Interviewer: The target is a thioredoxin domain-containing protein from Dikarya, a large group of fungi. Its sequence is: MASASQDSNTRSQPAGGELASFKSIPAKETSPVPTVGDIAPSSPKLRLPDGKLTIIAFLRHCGCPFAEKTFRTLADVSEEHHDVHCIAVSHSSEEATDRWLPQVGGTWSTDVIVDEERDLYAKWGLGLSSTWHALSPSVLWSAYKLGTGEGIWNRTTESGSRWQMSGAFAVNRFGTVVWAHVARSADDIPDFQQALKALSGK
The binder is a nanobody, a single-domain VHH, numbered straight along its chain. The starting design is: QVQLVESGGGLVRTGGSLRLSCAASGSSSGGYTFKWYRQAPGLQREWIATIWVMGIVTYASSVEGRFTGSRENEETVYLYLNNLEPEDTAVYYCEVIVGKTGESYWGQGTQVTVSS
How does it sit on the target?

Designer: Mostly through its second loop, CDR2, laid along the target strand Asp111 to Val114. Binder Ile56 nestles against target His85, Ile87, Asp111 and Ile113, while Trp52 covers Asp111 and Val112. Val53, Met54, Gly55 and Ile56 all make backbone hydrogen bonds to Asp111. To the side, binder Lys35 forms a salt bridge with target Asp98, and framework Trp47 rests on Glu94. In CDR3, Gly99 pairs backbone to backbone with Thr107 and Trp108, and Lys100 lies against Trp108. All of this, structures and outcomes alike, is model prediction, so real experiments could show different binding.

Interviewer: The first variant is Lys35→His/Trp52→Leu/Ile56→Phe. What happens?

Designer: It is predicted to be strongly deleterious, and the starting design stays the working design. The model no longer places the binder with confidence, so there are no new contacts to read. One likely factor is charge: histidine carries a positive charge less reliably than lysine, which matters beside acidic Asp98. With three edits together, though, the blame can't be assigned.

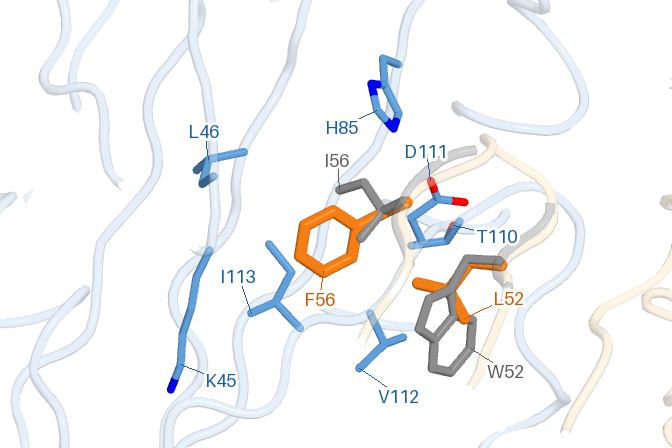
Ile56→Phe/Trp52→Leu laid onto the earlier pose, with the old side chains gray, the new ones orange and target residues including His85, Asp111 and Ile113 blue. These views use one predicted model apiece and draw its polar contacts as dashes; the text goes by what most predictions agree on, which may be fewer bonds.

Interviewer: Next, a single edit in CDR2: Val53→Pro. Valine touches target Ser109 and also bonds to Asp111 through its backbone.

Designer: This variant is predicted to be beneficial, by a plain margin, so Pro53 is carried forward. Proline has no backbone N–H to offer, and the backbone bond to Asp111 does disappear. In exchange, its compact ring rests on Ser109, Thr110 and Asp111. The wider nonpolar contact probably makes up for the lost bond.

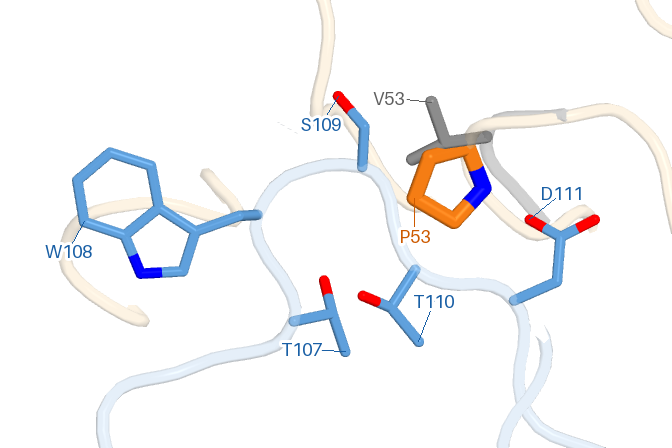
Val53→Pro beside target Ser109, Thr110 and Asp111.

Interviewer: From that design, the next variant is Trp52→Gln/Met54→Arg/Ile56→Leu. Does CDR2 tolerate so much change?

Designer: It does: the variant is predicted to be neutral, so the working design is kept. Gln52 gives up a contact with target Leu101 but still covers Asp111 and Val112 and keeps its side-chain bond to the Val112 backbone. Arg54 adds side-chain bonds to the backbones of His82 and Val84, and Leu56 keeps every contact isoleucine had. The binder also shifts, however: Lys35 gains a salt bridge with Glu94, while Trp47 leaves Glu94 and Pro53 leaves Ser109 and Thr110. Gains and losses seem to cancel.

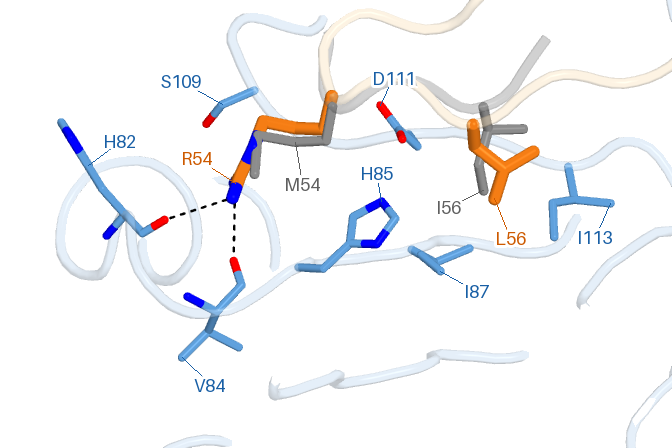
Met54→Arg/Ile56→Leu near target His82, Val84, His85 and Asp111.

Interviewer: Now a close relative: Trp52→Asn/Met54→Arg/Ile56→Leu. Only residue 52 differs from the previous variant, asparagine in place of glutamine.

Designer: That one is predicted to be strongly deleterious, and the working design stands. The binder has no reliable placement at all. Since the other two edits are shared, the comparison points to residue 52, at least in this setting. Asparagine has the same amide group as glutamine on a shorter side chain, so it may not reach the Val112 backbone.

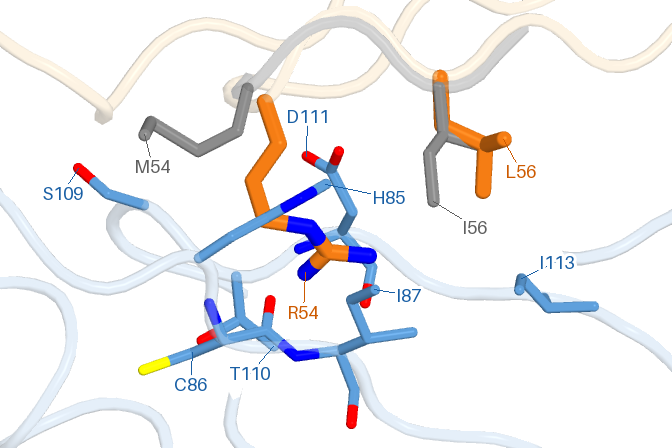
Met54→Arg/Ile56→Leu laid onto the earlier pose, near target His85, Ile87, Asp111 and Ile113.

Interviewer: Then Gly30→Lys/Pro53→Asn/Gly55→Arg. Gly30 has no steady contact, Pro53 rests on the 109–111 stretch, and Gly55 bonds to Asp111 through its backbone.

Designer: The prediction is strongly deleterious, so none of these is kept. Again the model finds no dependable arrangement. Asparagine is more polar than proline and may be a poorer fit for that packing, but the two glycine replacements arrive with it, and the three can't be separated.

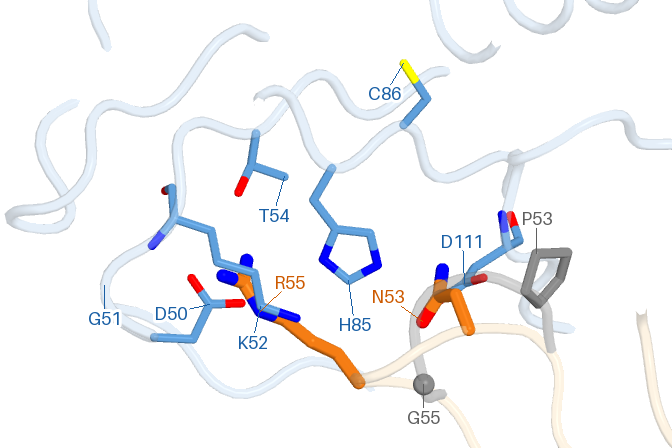
Pro53→Asn/Gly55→Arg laid onto the earlier pose, near target Lys52, His85 and Asp111.

Interviewer: A single edit this time: Ile56→Lys, in the spot lined by His85, Ile87, Asp111 and Ile113. Lysine could be drawn to Asp111, or could suffer beside the isoleucines.

Designer: Suffering is the forecast: the edit is predicted to be strongly deleterious, and Ile56 stays. Confidence in the placement is lost. Because nothing else changes, the effect belongs to this residue. A charged side chain is probably costly against Ile87 and Ile113, whatever Asp111 offers.

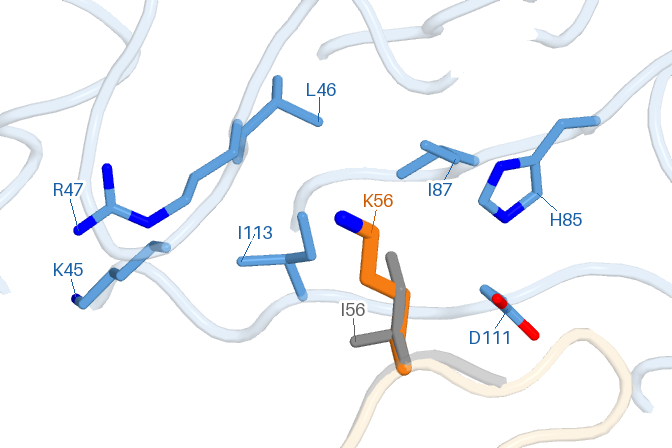
Ile56→Lys near target His85, Ile87, Asp111 and Ile113.

Interviewer: Next comes Thr50→Glu/Met54→Gly/Gly99→Ser, which touches CDR2 twice and CDR3 once.

Designer: The variant is predicted to be strongly deleterious, and the working design is unchanged. Once more, no trustworthy pose emerges. Thr50 lies close to target Glu94, so a glutamate there would likely set two negative charges against each other. Removing the methionine side chain or altering Gly99 could matter as well; the trial doesn't say which does.

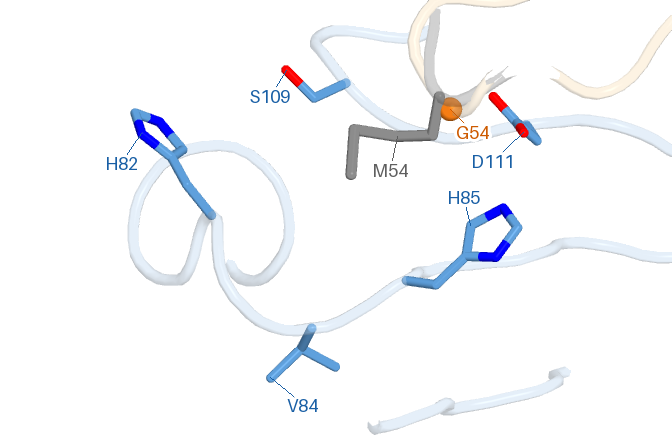
Met54→Gly laid onto the earlier pose, near target His85, Ser109 and Asp111.

Interviewer: Now Trp52→Gln/Ile56→Leu/Thr58→Gln. The first two edits have appeared before, with arginine at 54; here Met54 stays.

Designer: Together they are predicted to be beneficial, plainly so, and all three enter the working design. Gln52 again holds the Val112 backbone, and Gln58 now lies on Ile113, where threonine had only grazed Glu94. Lys35 adds a salt bridge with Glu94, and Met54 reaches Ser109. There are costs: Leu56 loses His85 and Ile87, and Pro53 loses Ser109 and Thr110. The longer reach of Gln58 may help, but no variant tests it alone.

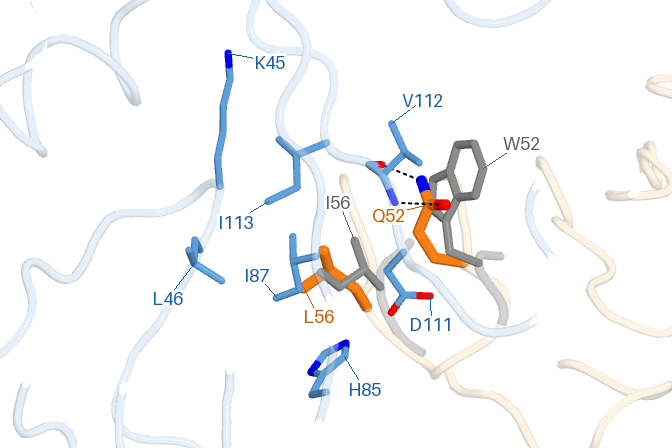
Ile56→Leu/Trp52→Gln near target Ile87, Asp111, Val112 and Ile113.

Interviewer: On that new base, Met54→Arg/Val57→Ile/Thr101→Gly. Arginine returns, and a CDR3 residue near Pro102 becomes glycine.

Designer: This is predicted to be strongly deleterious, so the working design remains. The contacts don't explain it. Arg54 bonds to the backbones of His82, Val84 and Ser109 and also gains His85. Ile57 touches nothing steadily, just like the valine before it, and Gly101 merely skims Pro102, as threonine did.

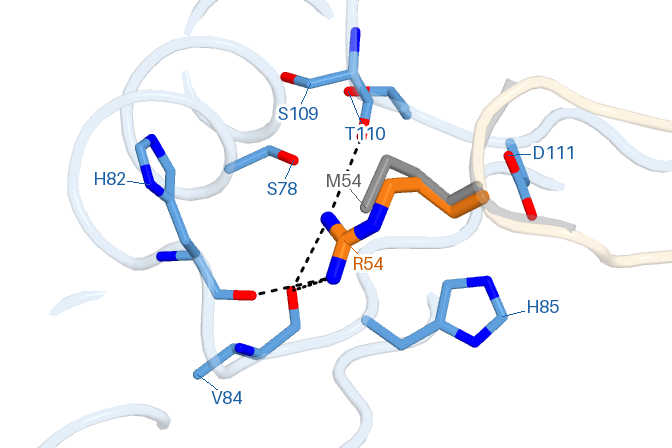
Met54→Arg near target His82, Val84, His85 and Asp111.

Interviewer: The next variant is Thr33→Lys/Gly55→Arg/Thr101→Val. Could Lys33 find an acidic partner?

Designer: It finds one, a salt bridge with Asp98, yet the variant is predicted to be strongly deleterious and is set aside. Arg55 and Val101 make only the faint contacts their predecessors made. Nothing in the contact list accounts for the drop, so the lesson is modest: an added salt bridge doesn't guarantee a better predicted binder.

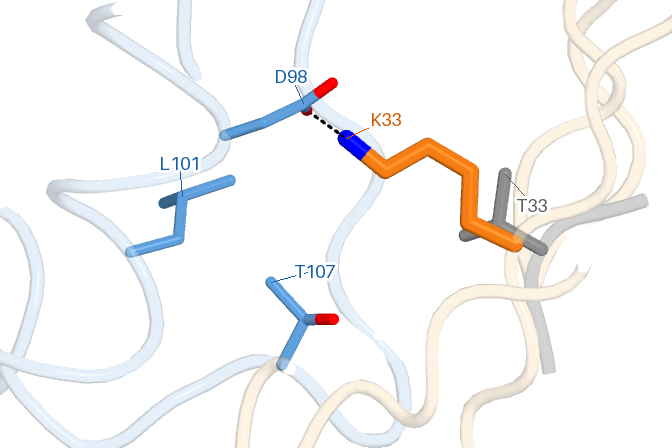
Thr33→Lys near target Asp98, Leu101 and Thr107.

Interviewer: Then Gly55→Asn/Gln58→Leu/Gly99→Tyr. Gly99 pairs with Thr107 through its backbone, and Gln58 lies on Ile113.

Designer: The outcome is predicted to be strongly deleterious, and nothing is carried forward. The complex can't be placed with confidence. Tyrosine is far larger than glycine and may crowd the Thr107 stretch, though the other two edits could share the blame.

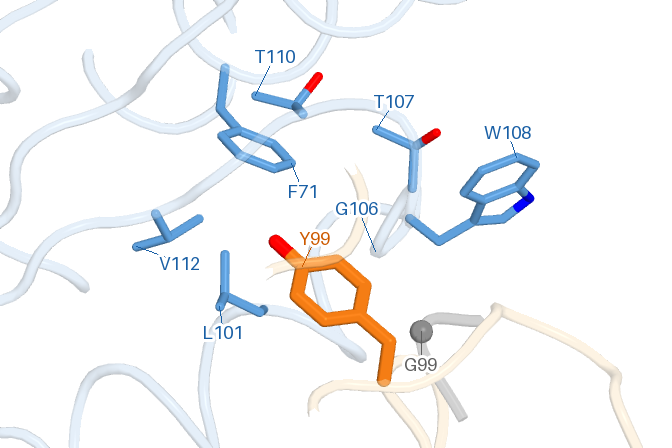
Gly99→Tyr near target Gly106, Thr107 and Trp108.

Interviewer: Now Met54→Arg by itself. It has appeared only in company so far.

Designer: Alone, it is predicted to be deleterious, clearly but not drastically, so Met54 stays. The contacts would suggest otherwise: Arg54 bonds to the Val84 backbone, adds His85, and keeps Ser109 and Asp111. What offsets those gains isn't visible here.

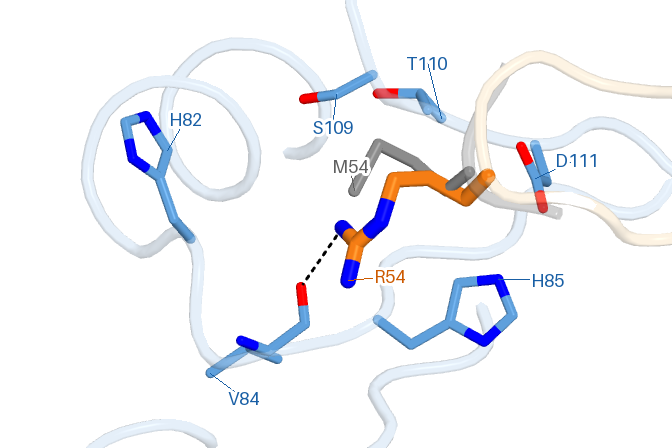
Met54→Arg, as a single edit, near target Val84, His85, Ser109 and Asp111.

Interviewer: Arginine again, in new company: Ser29→Phe/Met54→Arg/Thr101→Gly. Ser29 sits at the edge of Trp108.

Designer: This combination is predicted to be beneficial, by a plain margin, and all three edits join the working design. Arg54 bonds to the backbones of His82 and Val84. Gly101 now pairs backbone to backbone with Gly105, and Pro53 recovers Ser109, Thr110 and Asp111. Phe29 still only brushes Trp108. Arginine alone does worse, so its value seems to depend on its partners, but which partner matters is unresolved.

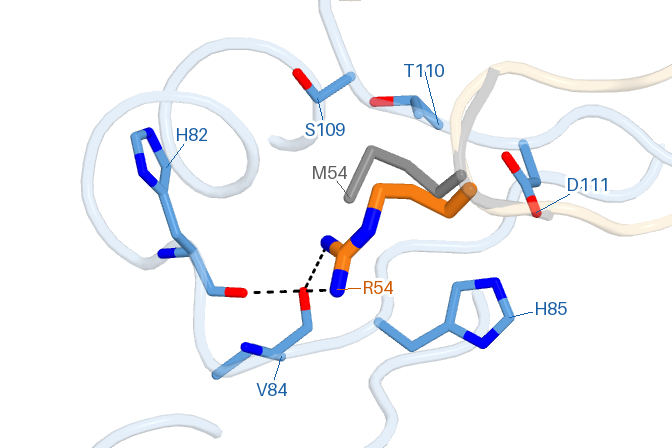
Met54→Arg, made together with Ser29→Phe and Thr101→Gly, near target His82, Val84, His85 and Asp111.

Interviewer: From there, Phe29→Trp/Gly55→Asn/Gly99→Gln. Is there room for more side chain?

Designer: Apparently not in this combination, which is predicted to be strongly deleterious; the working design holds. Trp29 has no steady contact, and Asn55 loses the backbone bond to Asp111. Gln99 gains Gly106 and a bond to Thr107 but gives up the backbone pairing with Thr107 and Trp108. The binder shifts, and Pro53 loses Ser109 and Thr110. Added bulk at the glycines may be disruptive, though the edits can't be separated.

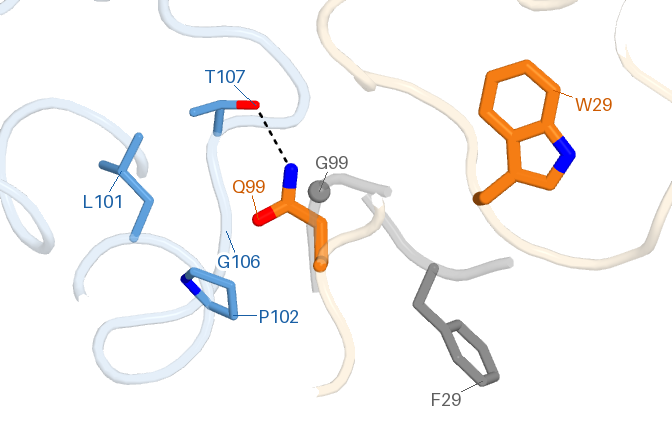
Gly99→Gln/Phe29→Trp, with the old binder laid onto the new pose, near target Pro102, Gly106 and Thr107.

Interviewer: And Gly101→Thr, which restores the original residue at that one position?

Designer: It is predicted to be strongly deleterious, so Gly101 stays. The backbone pairing with Gly105 vanishes, and after a shift Pro53 loses its packing on Ser109, Thr110 and Asp111. As a single edit, this shows that the current design relies on glycine here, perhaps because a bare backbone can come closer to the target.

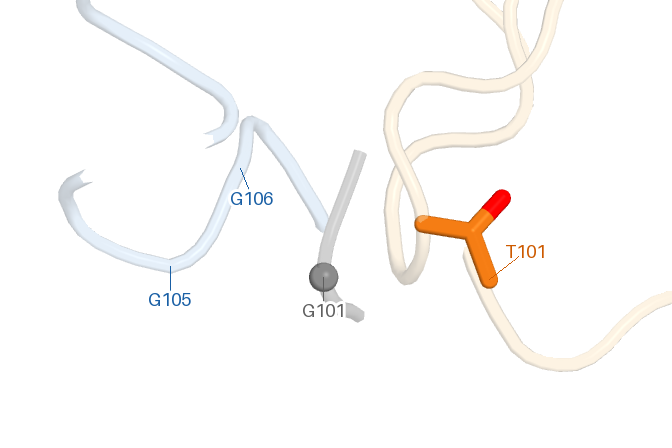
Gly101→Thr near target Gly105 and Gly106.

Interviewer: Where does that leave the design?

Designer: The best design is the one carrying Phe29, Gln52, Pro53, Arg54, Leu56, Gln58 and Gly101, predicted to be far better than the start. Its sequence is: QVQLVESGGGLVRTGGSLRLSCAASGSSFGGYTFKWYRQAPGLQREWIATIQPRGLVQYASSVEGRFTGSRENEETVYLYLNNLEPEDTAVYYCEVIVGKGGESYWGQGTQVTVSS

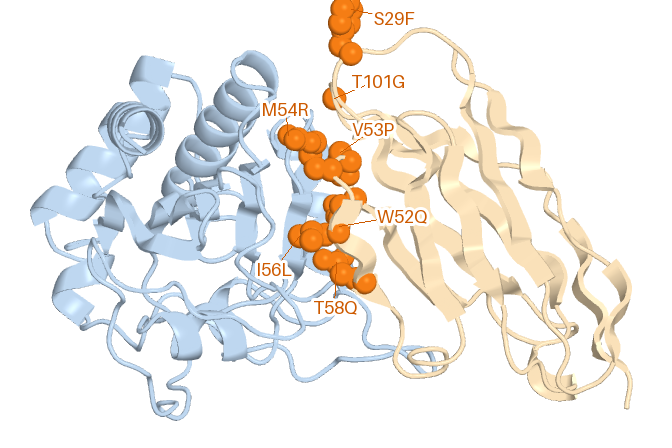
The whole complex, target pale blue and binder pale orange, with the changed side chains as orange spheres.

Interviewer: So what does this target want from a binder?

Designer: The predictions favor a CDR2 that follows the Asp111–Ile113 strand closely. Position 56 needs a midsized aliphatic, isoleucine or leucine; lysine fails there by itself. Position 52 accepts tryptophan or glutamine, while asparagine appears too short. Proline suits 53, against Ser109 and Thr110. Arginine at 54 can reach the His82 and Val84 backbones, but it helps only in the right setting. Glutamine at 58 is promising but untested alone.

In CDR3, glycine at 101 matters in the finished design, where it pairs with Gly105. Keeping glycine at 55 and 99 is prudent: every variant that replaces either does badly, though always alongside other edits. Lys35 is worth keeping for acidic Asp98 and Glu94, with the same caution, and a negative charge near Glu94 looks risky. Above all, avoid charge in the Ile87–Ile113 pocket, and don't judge an edit by its contact list alone.